The target was a LysR family transcriptional regulator from Pseudomonadota.

Target sequence: MNWEDLRFLLAIRSSGTISGAARELAVDQATVSRRLQALEAALGVRLVDRLPKEARFTKVGADIVERVLEMQSKAFEIERVLKSSRNDKQREIAVSAPPVLARHLLAPHLQDLSKRLGAPKITILSEPHLASLARMEADLALRLTRGTDDGEIVKKVGRMNFAMYAHTSYPKIDHPAEWEFIGYTRRQPDFEHKRWLYKTIANRRVVCEVTDLSNQYEAACSGIGVAGLPRFIGDGDSRLLRLTTEQTMLELGIWLALHPDRRKDVLVRHTMNAIVEVLHLKSLTD

Starting binder sequence: DKEEKKLFKKVMKKLKKLAKKKDKFSKEEREEIADGFFWFGFETFENLKHFNKLSKLTLEFIE

Predicted structure:
Amino acid sequence: MNWEDLRFLLAIRSSGTISGAARELAVDQATVSRRLQALEAALGVRLVDRLPKEARFTKVGADIVERVLEMQSKAFEIERVLKSSRNDKQREIAVSAPPVLARHLLAPHLQDLSKRLGAPKITILSEPHLASLARMEADLALRLTRGTDDGEIVKKVGRMNFAMYAHTSYPKIDHPAEWEFIGYTRRQPDFEHKRWLYKTIANRRVVCEVTDLSNQYEAACSGIGVAGLPRFIGDGDSRLLRLTTEQTMLELGIWLALHPDRRKDVLVRHTMNAIVEVLHLKSLTD
Amino acid sequence: DKEEKKLFKKVMKKLKKLAKKKDKFSKEEREEIADGFFWFGFETFENLKHFNKLSKLTLEFIE
Repeated sequence: MNWEDLRFLLAIRSSGTISGAARELAVDQATVSRRLQALEAALGVRLVDRLPKEARFTKVGADIVERVLEMQSKAFEIERVLKSSRNDKQREIAVSAPPVLARHLLAPHLQDLSKRLGAPKITILSEPHLASLARMEADLALRLTRGTDDGEIVKKVGRMNFAMYAHTSYPKIDHPAEWEFIGYTRRQPDFEHKRWLYKTIANRRVVCEVTDLSNQYEAACSGIGVAGLPRFIGDGDSRLLRLTTEQTMLELGIWLALHPDRRKDVLVRHTMNAIVEVLHLKSLTD
Repeated sequence: DKEEKKLFKKVMKKLKKLAKKKDKFSKEEREEIADGFFWFGFETFENLKHFNKLSKLTLEFIE
């Protein structure tokens, strides 16, 4: 049995189709089919029924996939052990965070974090799509939601409150009915900040649409209109005035997540402590 | 709350006693002890000041 062929079985499970597995593995469909057939020949059993528009596991195939998932978990466990044992030679830590926290919380404190951690290679992943902790894409994640991945260790480590802000010289600042807002694009999901923002806007004008919260912050600093910003960002900028509104203030939890197999990595624990300290310094841990 | 604060003080006192005897433990034993206290605090303390103080002490204990 060639263990590399098990990757193809897992990709078929996760995608549900031969074509989806091919895309996931960056190979053509014929390669997926060939590697699956080789695996079935080596095991002496059929694992997958190929139906129109789907790949369905046989009963035996489903049982074997469960074992293969355990093998994958052990393979990632080995990688985590190896990473922990390299602390002396090539220490590194990767943190996934939403862009607003990456820019306004983590990046500004990177020198302090580096000193506290003994100068490891620090990677900050600030992509909108979640990094997979199970696939070792990051060692830790900061999130603005608790998340849904089974088996992750999570802790609420802070709270982020939002308010409305405009430049101190915004011409309509004293005329709330005439306020012009910096909004999101229509294509973006109706995540909690977007819903809160548009409820607050009500029937008032959206003067521009900006996809990233940090860029909405800079747009507000230009004087073009009103933005809904985290208070630790807006209150900290003398160009901005916090506005009074009738709406309930938005609060999001800040969550720290890690894979259980990273529990014993001392650099991971140091990083968790350091991040919580930075949150405390920004008054986000209450 | 009062219950967490009382537990925090008890746990911190216990770890500080172990730290006074730090040279009686191997590095592996210190790591195991620190692991236990760190994760107890992580799961038990909602007050992040309590968690952060305990976690810092566990990291110092390994050193």

Every structure and outcome here came from a computational prediction, not from a lab measurement.

The first variant, F42D in the binder's second helix, was predicted to destabilize the complex severely compared with the starting design, the initial reference. The phenylalanine had rested against target I153, V154, K155 and M272, with a backbone hydrogen bond to K155. With aspartate, the binder could not be placed reliably, probably because burying a charge in this largely nonpolar patch is costly.

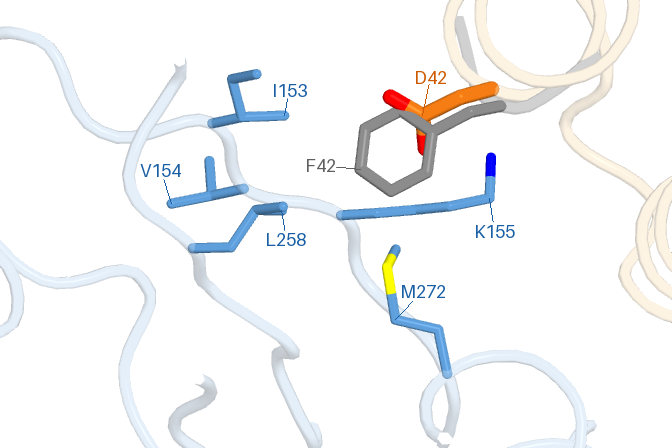
F42D overlaid on the earlier pose, with the old side chain in gray, the new one in orange and target residues, including I153, K155 and M272, in blue. In every panel, a dashed line is a polar contact in that particular model; the discussion ignores those that don't recur across predictions.

W39Y, also in helix 2, sharply decreased predicted affinity. Tyrosine kept the tryptophan's hydrogen bond to the backbone of target R263 and its contacts with R269 and M272, but it lost L258 and the binder shifted. The smaller ring apparently filled the site less well.

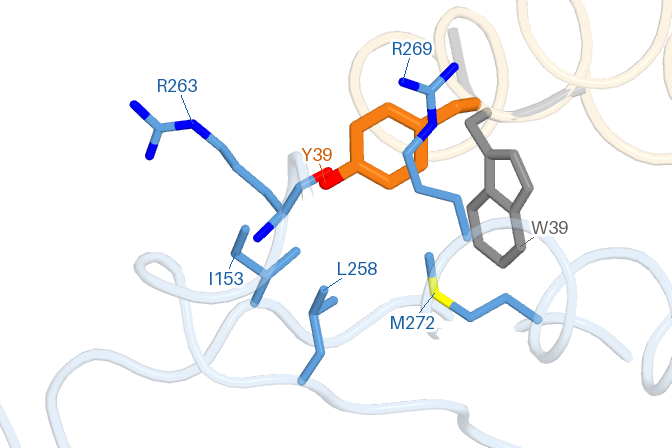
W39Y near target L258, R263 and M272, with the old binder overlaid on the new pose.

L48Q, in helix 3, was expected to hurt badly. Leucine had touched target V157 and T285, whereas glutamine gave no dependable binding mode, suggesting that a polar amide was a poor substitute for that hydrophobic contact.

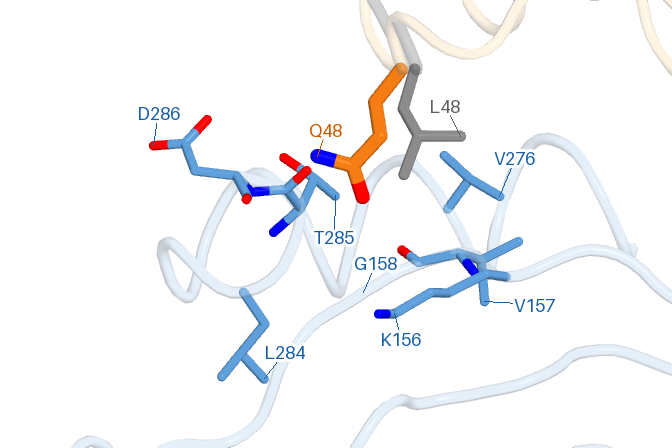
L48Q on the earlier pose, beside target V157 and T285.

Farther along helix 3, L59K was predicted to bind far more weakly. Leucine had lain against target R269, H270 and N273. Lysine instead formed a salt bridge with target E277, while the binder moved and its W39 lost a hydrogen bond. The new ion pair seemingly could not pay for that rearrangement.

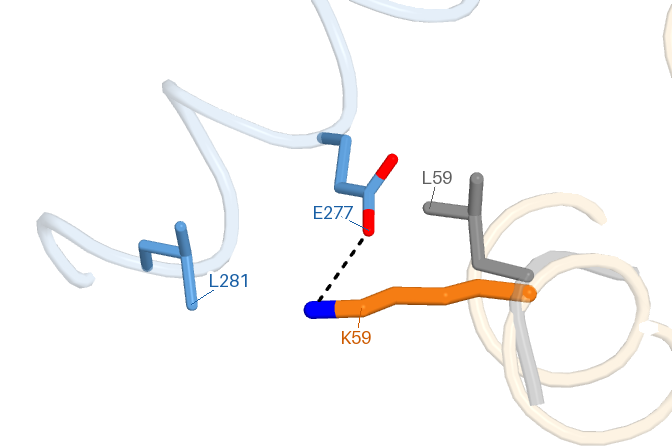
L59K near target E277 and L281, with the old binder overlaid on the new pose.

D35G, in helix 2, was predicted to stabilize the complex and became the reference. Aspartate had only grazed target R263, K264 and R269, and glycine made almost no contact. However, binder E31 gained a salt bridge to target R269 and hydrogen bonds to R269 and H270. Those gains may have outweighed losses elsewhere, making the benefit indirect.

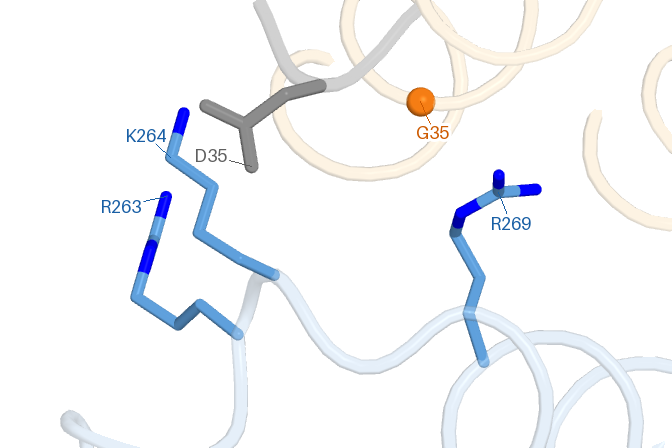
D35G beside target R263, K264 and R269.

With N52Y in helix 3, predicted affinity increased, and the substitution was carried forward. Asparagine had contacted target V276 and H280 and hydrogen-bonded to the V276 backbone. Tyrosine gave up that bond but spanned V276, E277 and H280, so its broad ring probably covered this target helix better.

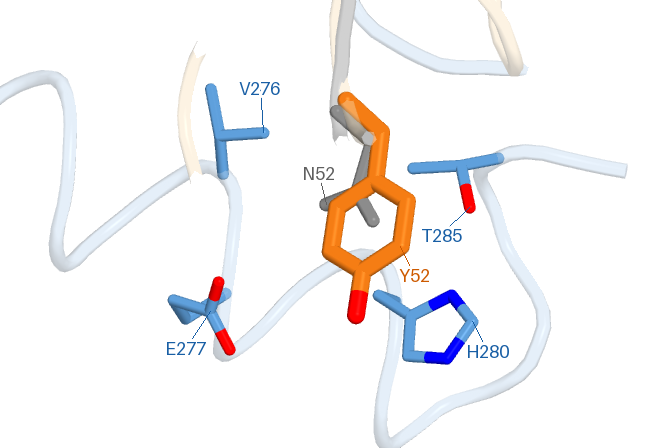
N52Y with target V276, E277 and H280.

L48R was predicted to be harmful. In the reference, leucine lay along target K156 through R159 and against T285. Arginine kept most of that packing and added hydrogen bonds to the target backbone at T285 and D286. It also brought positive charge close to K156 and R159, and repulsion likely outweighed the new bonds.

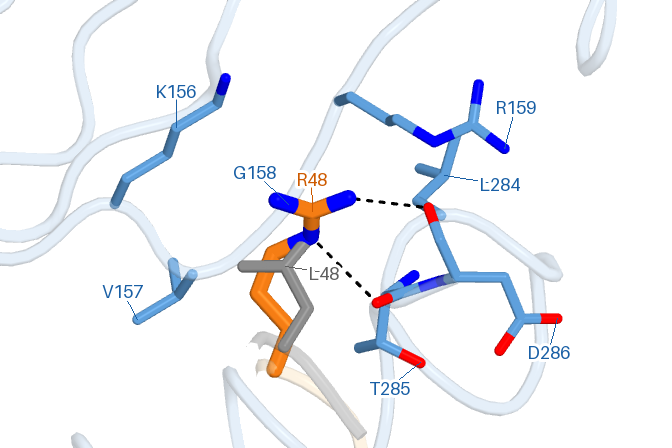
L48R with target K156, R159, T285 and D286.

G35H left predicted affinity about the same, so glycine stayed. Histidine reached target K264, where glycine had merely brushed R269. Since a bulky residue fitted here too, the earlier gain probably owed more to removing aspartate than to glycine's small size.

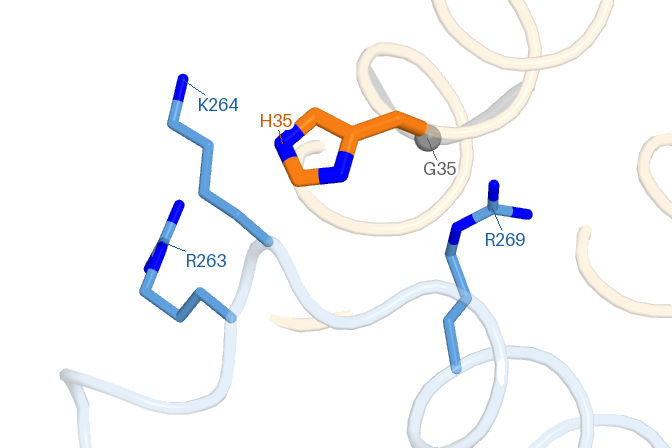
G35H beside target R263, K264 and R269.

A34P+L48Y was predicted to destabilize the complex greatly. Binder A34 had scarcely met target R269, while L48 had lined a target strand, and the variant could not be positioned with confidence. Proline may have disrupted helix 2, or tyrosine may have crowded the strand, but the two effects could not be separated.

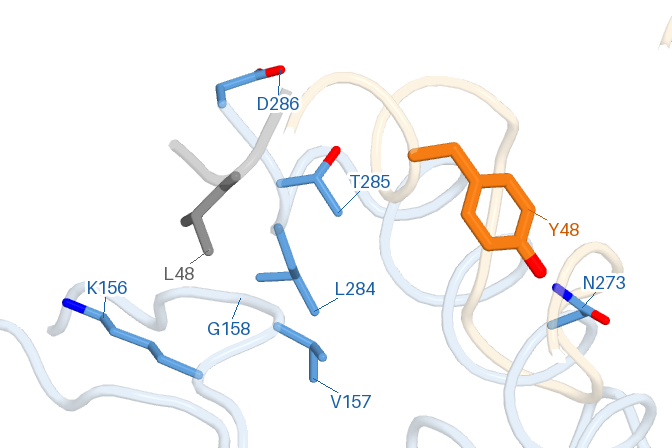
L48Y on the earlier pose, near target K156, V157 and T285.

F42A+E46L was predicted to be harmless but no improvement, and was not kept. Alanine lost the ring's packing against target I153, V154, K155, L258 and M272, yet retained the backbone hydrogen bond to K155. Binder position 46, in a loop, only skimmed K155 either way. Unless the leucine somehow compensated, the ring mattered less than its contacts suggested.

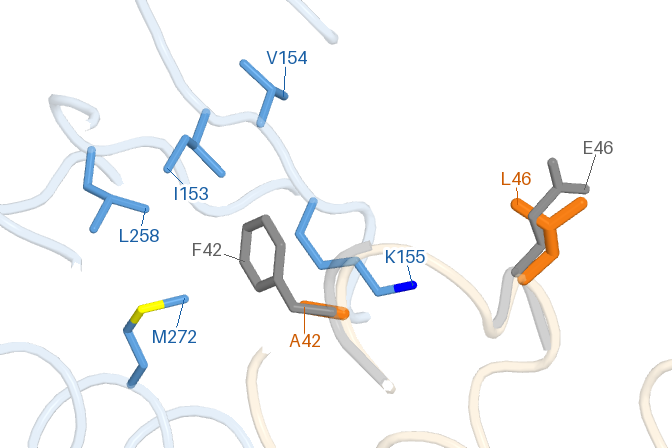
F42A+E46L with target I153, K155, L258 and M272.

S55Y, in helix 3, was expected to hurt a great deal. Serine had hydrogen-bonded to target N273. Tyrosine bonded to the N273 backbone and E277 and touched V276, but binder W39, F42 and L48 each lost some contact with the target strand. The added bulk may have pried them away.

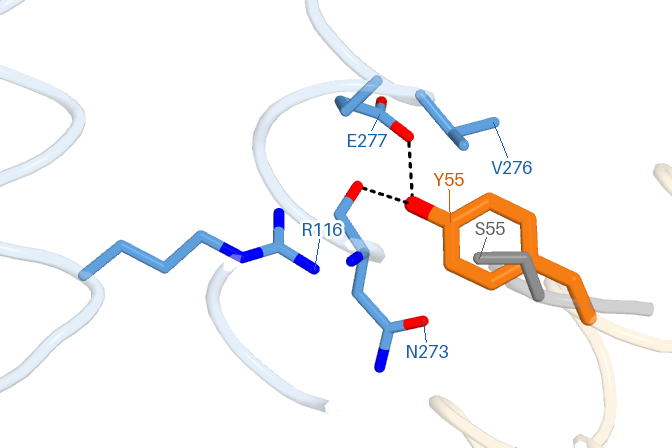
S55Y beside target N273, V276 and E277.

Predicted affinity decreased steeply with W39Q. Tryptophan had contacted target I153, L258, R263 and M272, whereas glutamine reached only R263 and lost the hydrogen bond to its backbone. The binder shifted, and its E31 let go of target R269 and H270. As with W39Y, the large indole ring appeared necessary to hold the pose.

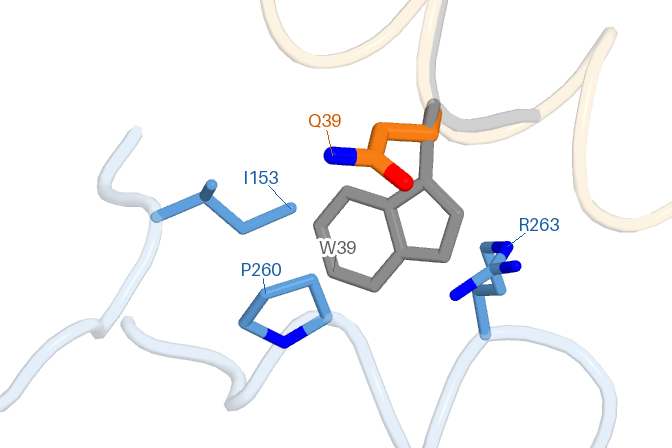
W39Q near target I153, P260 and R263, with the old binder overlaid on the new pose.

L59D+I62T, near the end of helix 3, was predicted to be very harmful. Binder L59 had leaned on target N273, and I62 had lightly touched R269 and H270. No reliable pose emerged for the variant. A charge at position 59 may have been the problem, as with L59K, although threonine could have contributed.

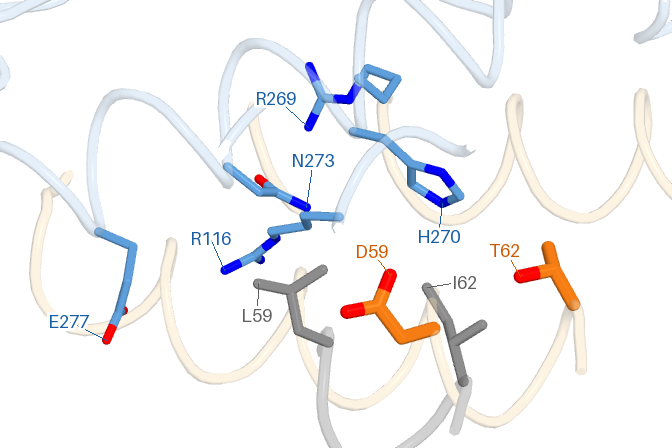
L59D+I62T with target R269, H270 and N273.

K49N+L59A, both in helix 3, was predicted to bind more tightly and became the reference. Binder position 49 traded contact with target D286 for a backbone-to-backbone hydrogen bond with T285. Alanine still touched target N273, and binder S55 and T58 gained hydrogen bonds to that residue. The helix may have settled more snugly, but neither substitution could be credited alone.

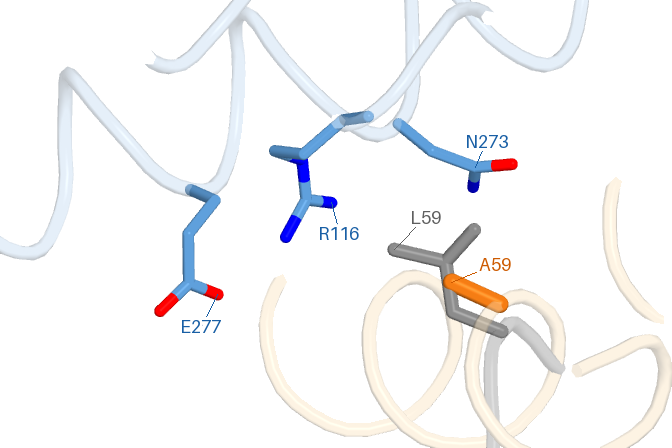
L59A beside target R116, N273 and E277.

F42I was expected to neither help nor hurt, and phenylalanine was retained. Isoleucine kept the packing and backbone hydrogen bond with target K155 while losing the ring's other contacts. Together with the alanine variant, this suggested that F42D had suffered from its charge more than from the missing ring.

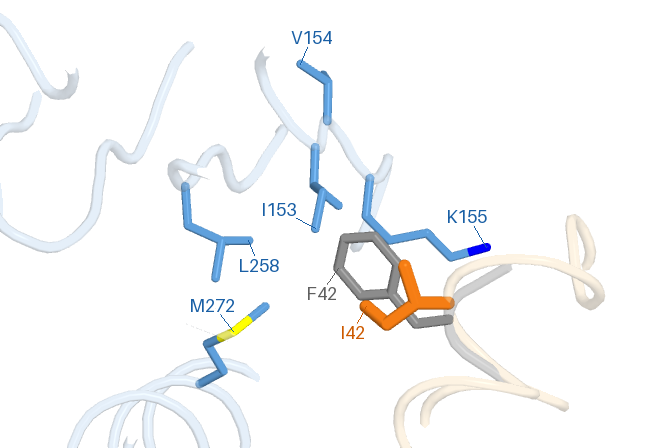
F42I with target I153, K155, L258 and M272.

N49D+F51V, in helix 3, was predicted to destabilize the complex. Aspartate lost the backbone hydrogen bond to target T285, and valine hardly reached K155, where phenylalanine had covered both K155 and V157. Binder F42 also lost some packing. Either substitution, or both, could have been responsible.

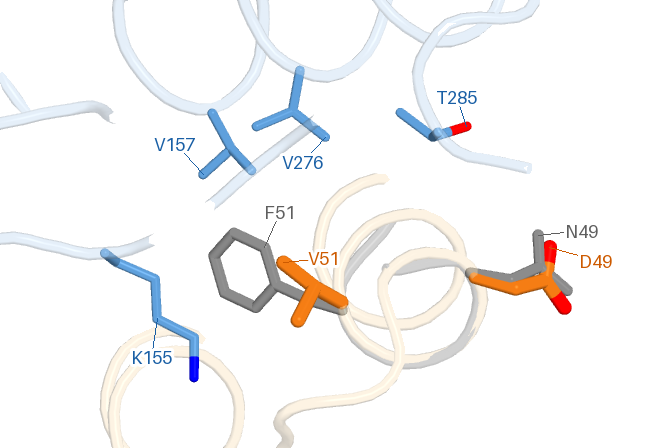
N49D+F51V with target K155, V157 and T285.

Y52H made little difference to predicted affinity, and the reference stood. Histidine kept the tyrosine's contacts with target V276 and H280, lost T285 and hydrogen-bonded to E277. Either flat ring seemed to suit this surface.

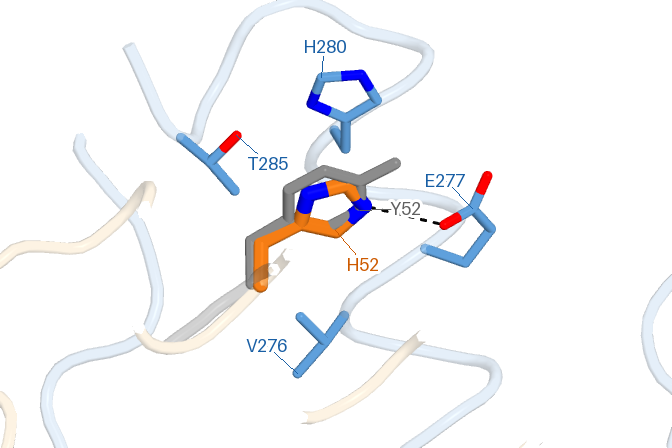
Y52H beside target V276, E277, H280 and T285.

The best design overall carried D35G+K49N+N52Y+L59A. It had a confidently modelled interface and was predicted to bind far more tightly than the starting binder.

Final binder sequence: DKEEKKLFKKVMKKLKKLAKKKDKFSKEEREEIAGGFFWFGFETFENLNHFYKLSKLTAEFIE

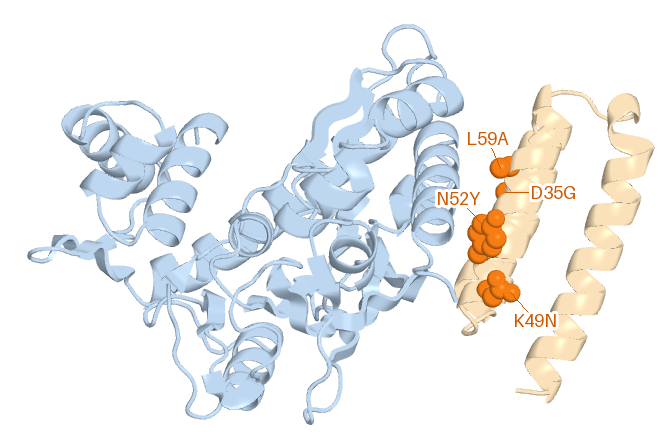
The final complex, with the target in pale blue, the binder in pale orange and side chains that differ from the start as orange spheres.

Against this target, the predictions favored two hydrophobic anchors on the binder: tryptophan at 39, against target L258, R263 and M272, and leucine at 48, along the strand around V157. Every variant that replaced either fared worse. Binder position 52 favored a ring, tyrosine or histidine, over target V276 and H280. Position 42 accepted smaller nonpolar residues that kept its backbone hydrogen bond to target K155.

Facing target N273, the predictions favored serine at binder position 55 and an uncharged residue at 59. Alanine at 59, asparagine at 49 and phenylalanine at 51 were supported only by paired substitutions. At 35, glycine or histidine was preferable to aspartate, with binder E31 engaging target R269 and H270. The things to avoid were aspartate at 42, charge at 59, polar or positive side chains at 48, and a bulky ring at 55. A new hydrogen bond or salt bridge did not rescue predicted affinity when it came with a displaced anchor or with like charges side by side.